The target is a DinB family protein from Reinekea, possibly a single domain of it: MKTLCYANNDVLDQLALLIELTRPVYRETAEGAQASIGQHVRHILDHYRAVKTGIEENCIDYNRRHRNSPVEHCPESALETINELKHWLSTGAFTNNDIAVISEICLNTTQSERLHSNLSRELLYLINHSIHHMAYSSVLAKQLNINLPAHIGLAPGTRTHLRHQSEELTHA

The starting design is a 70-residue minibinder: SREEIAREVRRFIEEGNLEELRRFIESSDVAGNVEALNLVFQEILAAVFDASSEERIKYIAPLEEVLRLQ

Predicted starting complex, target first:
Amino acid sequence: MKTLCYANNDVLDQLALLIELTRPVYRETAEGAQASIGQHVRHILDHYRAVKTGIEENCIDYNRRHRNSPVEHCPESALETINELKHWLSTGAFTNNDIAVISEICLNTTQSERLHSNLSRELLYLINHSIHHMAYSSVLAKQLNINLPAHIGLAPGTRTHLRHQSEELTHA
Amino acid sequence: SREEIAREVRRFIEEGNLEELRRFIESSDVAGNVEALNLVFQEILAAVFDASSEERIKYIAPLEEVLRLQ
């Protein structure tokens, strides 16, 4: 469980750097795109908040949106939200409990409107979901004439490799 | 099969065949398979990230579609 929390903190650090470097174009929509970088940031943070709230309710609803949230047009608001989520990940007591997940696919079926999952699986989903949106946001940034560092949008395993290169004495 | 997916995506991009790429993404073998979608996403990204801005624009919509299907 701690490893997944550390990996999610790493993802949120990548997201914070992405926000800082894209401030000038945060609300712009690149040609051909349907959403701004800020809207992708809000989408990522909505997923993190869905998990945080879902633990308390024993049900994660990823369709819950924070309408009119300043996150998608105010980098400072997004950074504040990131700091709150990092604090939660660092100080929370996480147990790998079973947890329900609301899915749009299940809305009108006799099978179930809920999927059965567990917290570890959902924390892993947050990592992968966020990484893909950040990699795509790097493409949007490039269209808007901002080149993000190469590690933005890379899986945590790749980041661990880069860290070991900078900390070579750790193995000595 | 994973190598086949990568080759097909690279071929569609090299040929500039956006309609075939879109149909491939929407095919039952890809659209319903998270691992296939991830592979398609990475191949498009790798192919167009350092391309010209005009070339990259053509692939924004395919990337958005793959992301939405994930």
């Amino acid at each position: 469980m701690k490893t997944l929390c550390y990996a999610n903190n790493d993802v949120l650090d990548q997201l914070a750097l992405l926000i800082e470097l894209t401030r000038p174009v945060y609300r712009e929509t690149a040609e051909g795109a349907q959403a701004s970088i800020g809207q992708h940031v809000r989408h990522i943070l909505d997923h993190y908040r869905a998990v945080k709230t879902g633990i308390e309710e024993n049900c994660i609803d990823y369709n819950r949106r924070h309408r009119n949230s300043p996150v998608e047009h105010c980098p400072e608001s997004a950074l504040e939200t990131i700091n709150e989520l990092k604090h939660w990940l660092s100080t929370g007591a996480f147990t790998n409990n079973d947890i329900a997940v609301i899915s749009e696919i299940c809305l009108n079926t006799t099978q179930s409107e809920r999927l059965h999952s567990n917290l570890s699986r959902e924390l892993l989903y947050l990592i992968n979901h966020s990484i893909h949106h950040m990699a795509y946001s790097s493409v949007l940034a490039k269209q808007l004439n901002i080149n993000l560092p190469a590690h933005i949008g890379l899986a945590p395993g790749t980041r661990t490799h880069l860290r070991h290169q900078s900390e070579e004495l750790t193995h000595a | 099969s994973r190598e086949e997916i990568a080759r097909e995506v690279r071929r569609f991009i090299e040929e500039g065949n956006l309609e075939e790429l879109r149909r491939f993404i929407e095919s039952s073998d890809v659209a319903g398979n998270v691992e296939a979608l991830n592979l398609v996403f990475q191949e498009i990204l790798a192919a167009v990230f350092d391309a010209s801005s005009e070339e990259r624009i053509k692939y924004i919509a395919p990337l958005e579609e793959v992301l939405r299907l994930q």

The site combines the target's helical residues His132, His133, Ala135, Tyr136, Val139, Lys142 and Gln143 with its Glu31–Ala35 loop. Binder helices 3 and 4 lie against it. All structures and binding effects described here are computed predictions, not measurements. Each step makes substitutions in the parent, the best binder so far.

Problem 1. What happens when the starting design receives Ala6Arg, Asn38Ser, Gln42Glu and Leu63Phe?

Solution. The set is predicted to stabilize the complex, and the variant becomes the parent. On helix 4, Phe63 keeps leucine's contacts with target Tyr136 and Val139, a patch that plausibly suits a broader ring. Binder Gln70 gains a backbone hydrogen bond with target Tyr125, while Ser38 loosens contact with target His132. No single substitution can claim the credit.

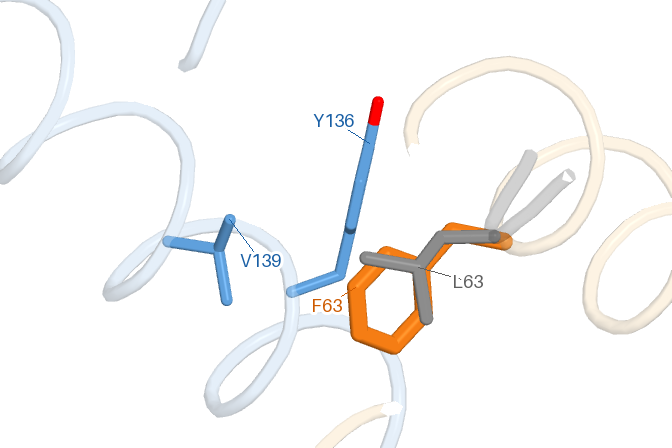
Leu63Phe beside target Tyr136 and Val139, with the old side chain gray, the new one orange and target residues blue. These views use one predicted model apiece and draw its polar contacts as dashes; the text counts only contacts that most of the models share.

Problem 2. How does the parent respond to Glu26Trp, Phe41Arg, Phe63Val and Gln70Trp?

Solution. It ranks far worse, with no reliable placement on the target. Phe41, on helix 3, covers target His132, Ala135 and Tyr136 in the parent. Putting a charge there while shrinking Phe63 probably weakens the nonpolar center of the interface.

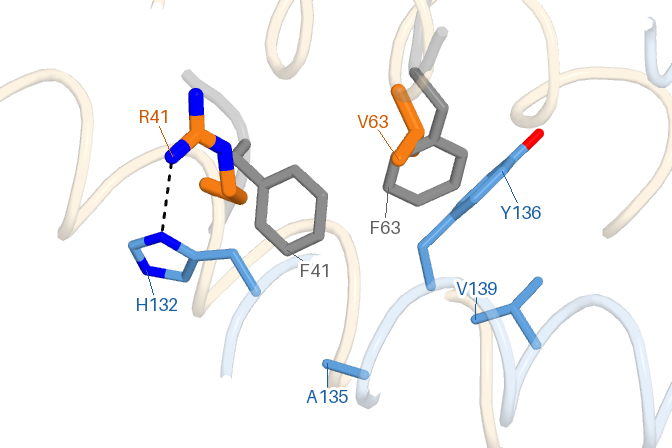
Phe41Arg and Phe63Val near target His132, Ala135, Tyr136 and Val139.

Problem 3. What follows from Glu26Arg, Phe41Val, Ile57Phe and Glu64Leu?

Solution. Strong destabilization is predicted, and the binding position becomes uncertain. The parent's Glu64, on helix 4, hydrogen-bonds to target Tyr136 and the Gln34 backbone, which leucine's side chain cannot do. Valine also offers less surface than Phe41.

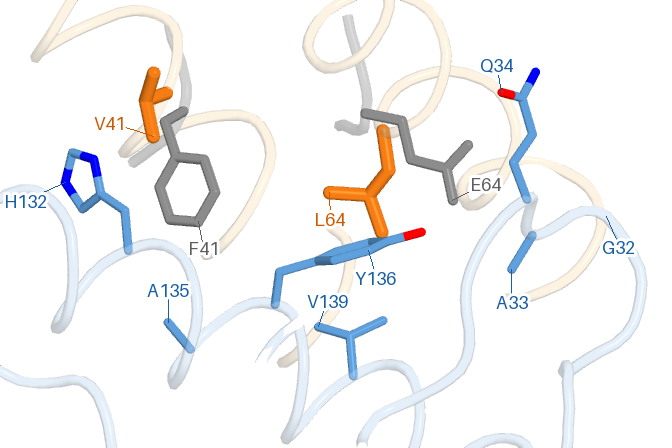
Glu64Leu and Phe41Val, overlaid on the parent's pose, near target Gln34, His132 and Tyr136.

Problem 4. Where do Glu26Lys, Arg56Ala, Ile60Leu and Gln70Met leave the design?

Solution. It ranks far worse. Met70, at the binder's tail, still meets target His132 but loses glutamine's hydrogen bonds, and Ala56 gives up arginine's bond to target Gln143. Leu60 reaches target Tyr136, but the binder shifts and Phe41 leaves that ring.

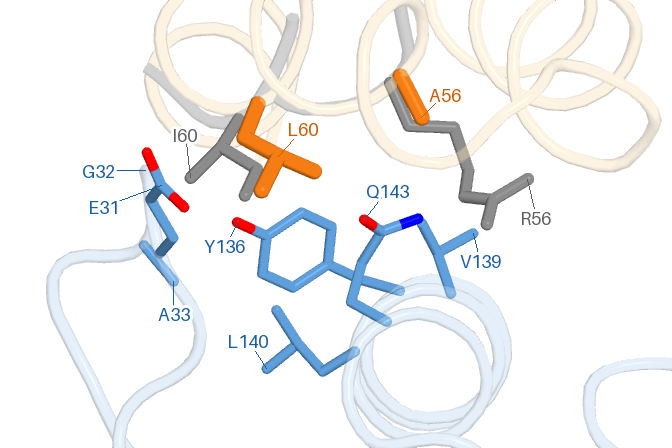
Ile60Leu and Arg56Ala near target Gly32, Ala33, Tyr136 and Gln143.

Problem 5. What is the effect of Ser38Asn, Asp50Lys, Ser53Lys and Arg68Ser?

Solution. This variant ranks worse. Reversing the charge at binder loop position 50 removes a salt bridge with target Lys142, a plausible cost in this pose. Lys53 keeps a backbone hydrogen bond with target Gln143 but trades serine's side-chain bond for packing.

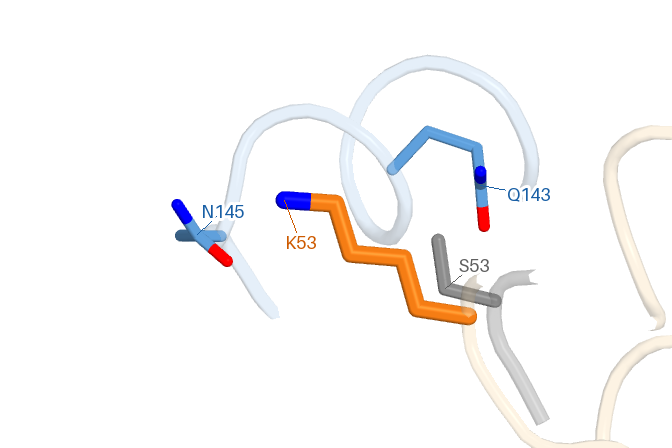
Ser53Lys beside target Gln143 and Asn145.

Problem 6. How do Glu42Val, Leu45Ala, Phe49Pro and Leu67Val fare?

Solution. They are predicted to destabilize the complex greatly, leaving no dependable pose. Proline may distort helix 3, where Phe49 rests on target Ser138, Val139 and Lys142. Valine probably falls short of Leu67's reach toward target His132, His133 and Tyr136.

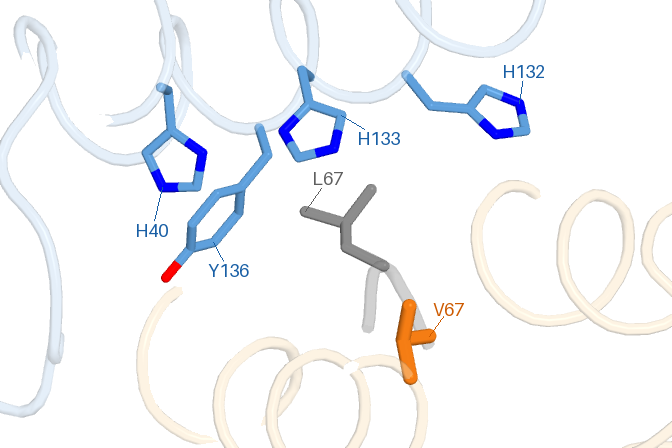
Leu67Val, overlaid on the parent's pose, near target His132, His133 and Tyr136.

Problem 7. What do Ser53Asp, Glu65Tyr, Arg68Asp and Leu69Phe do to helix 4?

Solution. The design ranks far worse. Asp53 only grazes target Gln143, losing serine's hydrogen bonds. The other substituted positions lose touch with target Leu107, so the new aromatic rings find no lasting partner. Binder Phe41 also slips off target Tyr136.

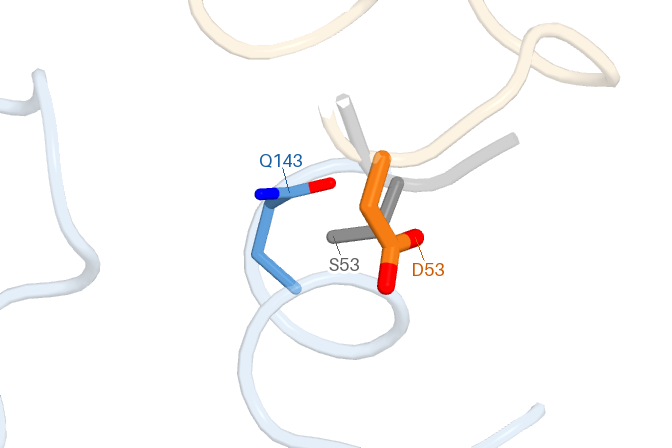
Ser53Asp beside target Gln143.

Problem 8. What comes of Ser38Asn, Phe49Gln, Arg56Ala and Tyr59Phe?

Solution. A large destabilization is predicted, with the binder's placement unresolved. The parent's Phe49 and Arg56 both lean on target Lys142, and Arg56 bonds to target Gln143. Changing both without adding support nearby may loosen this end of the interface.

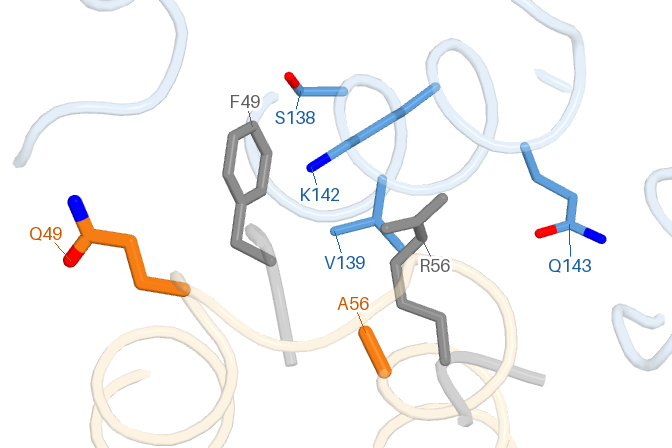
Arg56Ala and Phe49Gln near target Ser138, Val139, Lys142 and Gln143.

Problem 9. How does the combination of Phe49Arg, Ser53Lys, Arg56Ala and Ile60Asn perform?

Solution. It ranks better and becomes the parent, in a shifted pose. Where Ile60 simply lay against target Gly32 and Ala33, Asn60 hydrogen-bonds to the target's Glu31 backbone and Gln143 while touching Ala33 and Tyr136. Arg49 exchanges phenylalanine's packing for a backbone hydrogen bond with target Lys142, and Lys53 rests on target Gln143. Ala56 removes a positive charge near target Lys142.

Ser53Lys and Arg56Ala also appear in earlier losing sets, so context seems to matter. The Asn60 amide may supply the missing support, though this step does not isolate it.

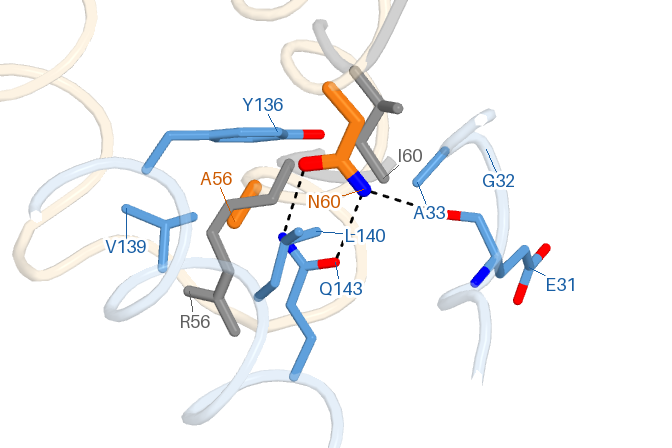
Ile60Asn and Arg56Ala near target Glu31, Ala33, Tyr136 and Gln143.

Problem 10. What happens to this parent with Leu45Met, Ala46Val, Asp50Val and Leu69Gln?

Solution. The variant ranks far worse and has no trustworthy pose. Of these positions, only Leu45 brushes the target, at Ala135 and Val139, so the contacts do not explain the result.

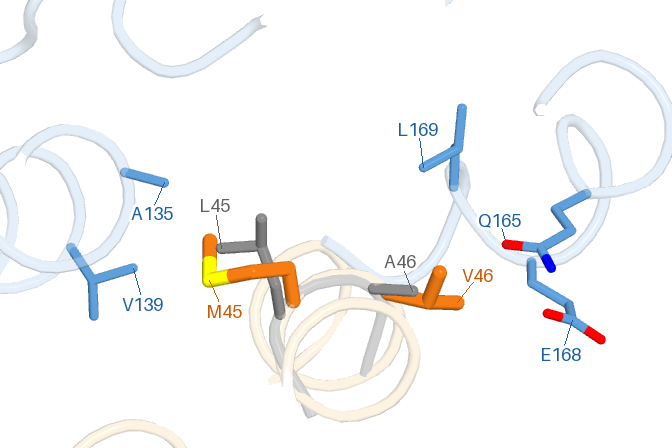
Leu45Met and Ala46Val, overlaid on the parent's pose, near target Ala135 and Val139.

Problem 11. What results from Arg10Lys, Asn60Tyr, Leu67Ala and Arg68Tyr?

Solution. The complex is predicted to be greatly destabilized, its geometry uncertain. Tyrosine is probably too bulky to reproduce Asn60's bridge between target Glu31 and Gln143. Alanine also removes most of the Leu67 side chain that meets target His132 and His133.

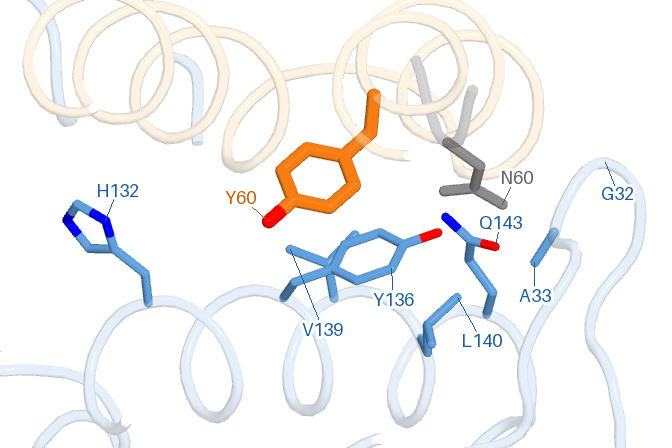
Asn60Tyr, overlaid on the parent's pose, near target Ala33, Tyr136 and Gln143.

Problem 12. How does the design take Phe41Ala, Lys53Ser, Arg68Pro and Leu69Phe?

Solution. It ranks far worse, and no convincing arrangement emerges. Alanine strips away the Phe41 ring that covers target His132, Ala135 and Tyr136. Proline, lacking a backbone NH, may also disrupt helix 4 just beyond Leu67.

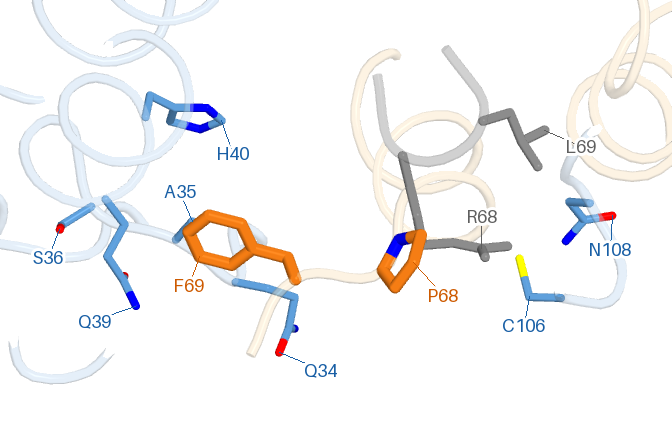
Leu69Phe and Arg68Pro, overlaid on the parent's pose, near target Gln34, His40 and Cys106.

Problem 13. What do Arg10His, Asp50Ser, Phe63Val and Glu65Tyr bring?

Solution. They are predicted to destabilize the complex. Val63 still touches target Tyr136 but no longer reaches Val139, and a new hydrogen bond from Asn60 to target Tyr136 does not rescue the design. The other substituted positions have no lasting target contact before or after, making the smaller side chain at 63 the likeliest cause.

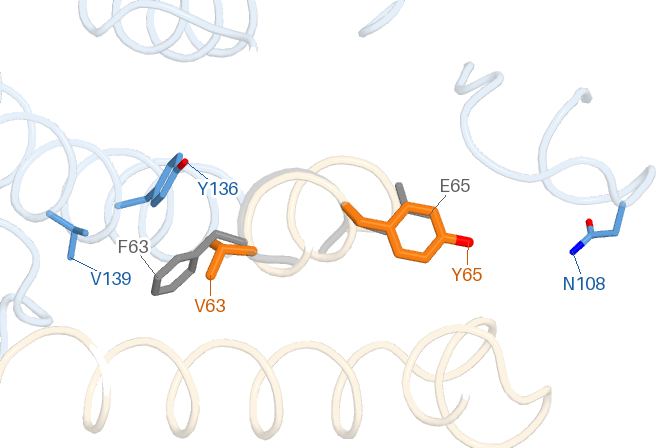
Phe63Val and Glu65Tyr near target Asn108, Tyr136 and Val139.

Problem 14. Where does a variant with Phe41Tyr, Lys53Ala, Arg68Glu and Leu69Tyr rank?

Solution. Far worse, and without a reliable pose. Tyrosine keeps the ring at 41, but its hydroxyl may fit poorly against target His132, Ala135 and Tyr136. Alanine also lacks the long chain that Lys53 lays on target Gln143.

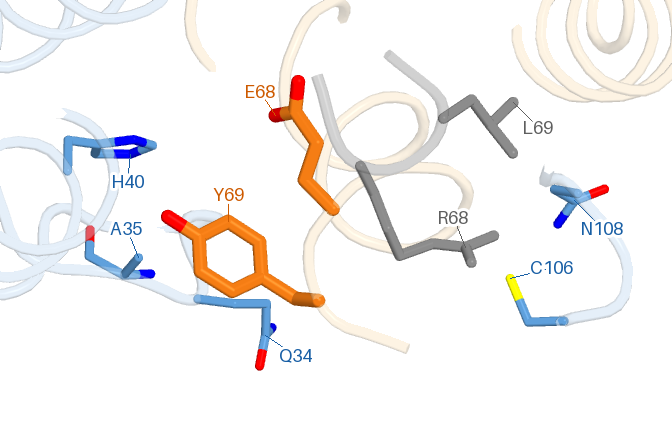
Leu69Tyr and Arg68Glu, overlaid on the parent's pose, near target Gln34, His40 and Cys106.

Problem 15. What is the outcome of Glu43Ile, Glu64Gly, Arg68Gly and Gln70Glu?

Solution. Predicted stability falls sharply, and the binder cannot be placed with confidence. Glycine removes Glu64's hydrogen bonds to target Gln34 and Tyr136, and the paired glycines may fray helix 4. Glu70 also puts a charge where a neutral amide bonds to target His132.

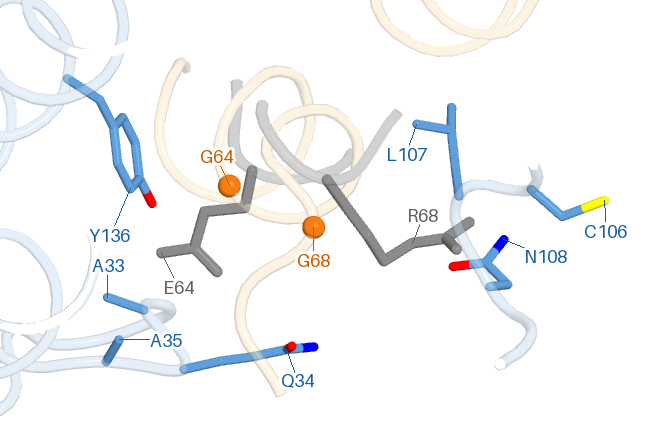
Glu64Gly and Arg68Gly near target Gln34, Cys106 and Tyr136.

Problem 16. How do Ala46Met, Asn60Asp, Glu64Asp and Leu69Lys affect the design?

Solution. It ranks far worse, with its pose in doubt. Unlike Asn60, a charged aspartate cannot donate a hydrogen bond to the target's Glu31 backbone. Asp64 keeps glutamate's charge but may be too short to link target Gln34 and Tyr136.

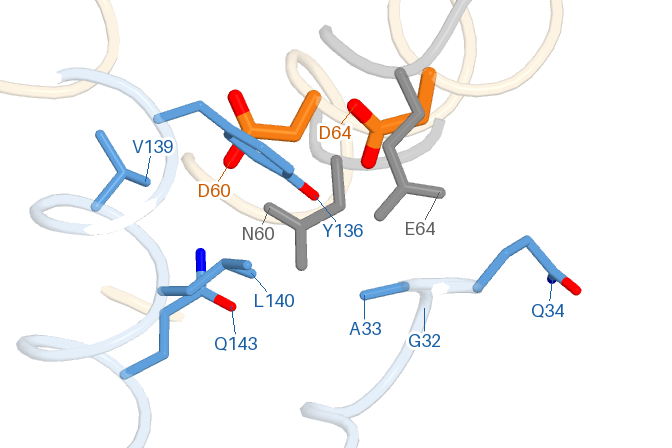
Asn60Asp and Glu64Asp, overlaid on the parent's pose, near target Ala33, Gln34, Tyr136 and Gln143.

Problem 17. What follows from Ala46Lys, Val48Ser, Leu67Thr and Arg68Ser?

Solution. The variant ranks far worse and sits differently on the target. Thr67 retains target Tyr136 but loses His132 and His133, and Ser48 meets target Gly32 instead of Val139. Ser68 makes backbone hydrogen bonds with target His43 and Arg65, apparently too little to replace the lost nonpolar packing.

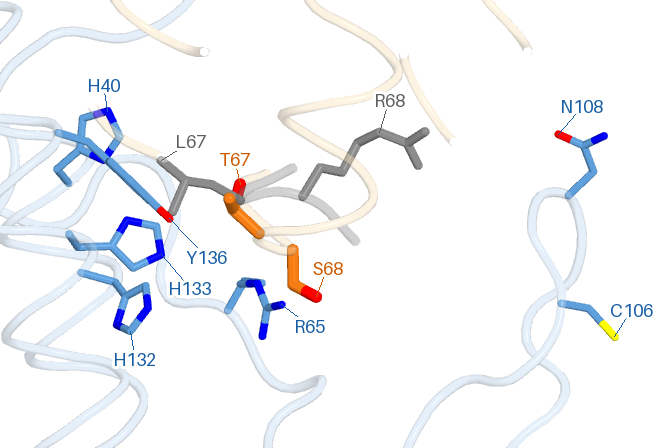
Leu67Thr and Arg68Ser near target Arg65, His132, His133 and Tyr136.

The best design carries the substitutions of steps 1 and 9, ranks far better than the start, and has a confidently predicted interface: SREEIRREVRRFIEEGNLEELRRFIESSDVAGNVEALSLVFEEILAAVRDASKEEAIKYNAPFEEVLRLQ

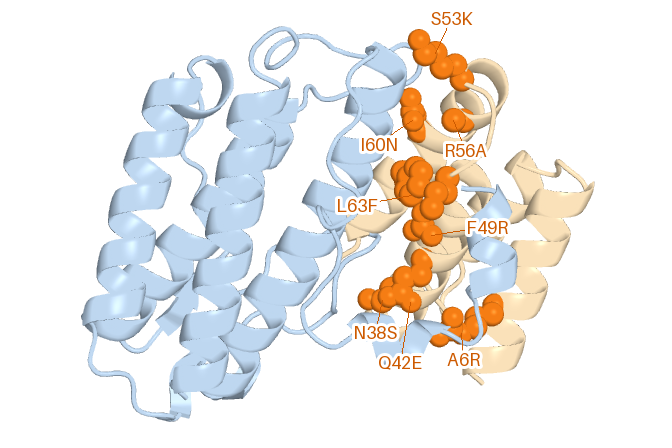
The final complex, with the target pale blue, the binder pale orange and side chains that differ from the start as orange spheres.

The predictions favor a nonpolar center around target Tyr136: phenylalanine at binder positions 41 and 63, leucine at 67 against target His132 and His133, and valine at 48 against target Val139. Around it they favor well-placed polar groups, with Asn60 linking target Glu31 and Gln143, Glu64 linking target Gln34 and Tyr136, and Gln70 bonding to target Tyr125 and His132. At the edge, binder Lys53 and Ile57 rest on target Gln143, and Arg49 makes a backbone hydrogen bond with target Lys142.

They disfavor replacing Phe41, shrinking Phe63 or Leu67, shortening Glu64 or removing its carboxylate, placing bulk or negative charge at 60, and putting proline or glycine into the contacting helices. Because every step combines substitutions, each of these preferences remains an inference.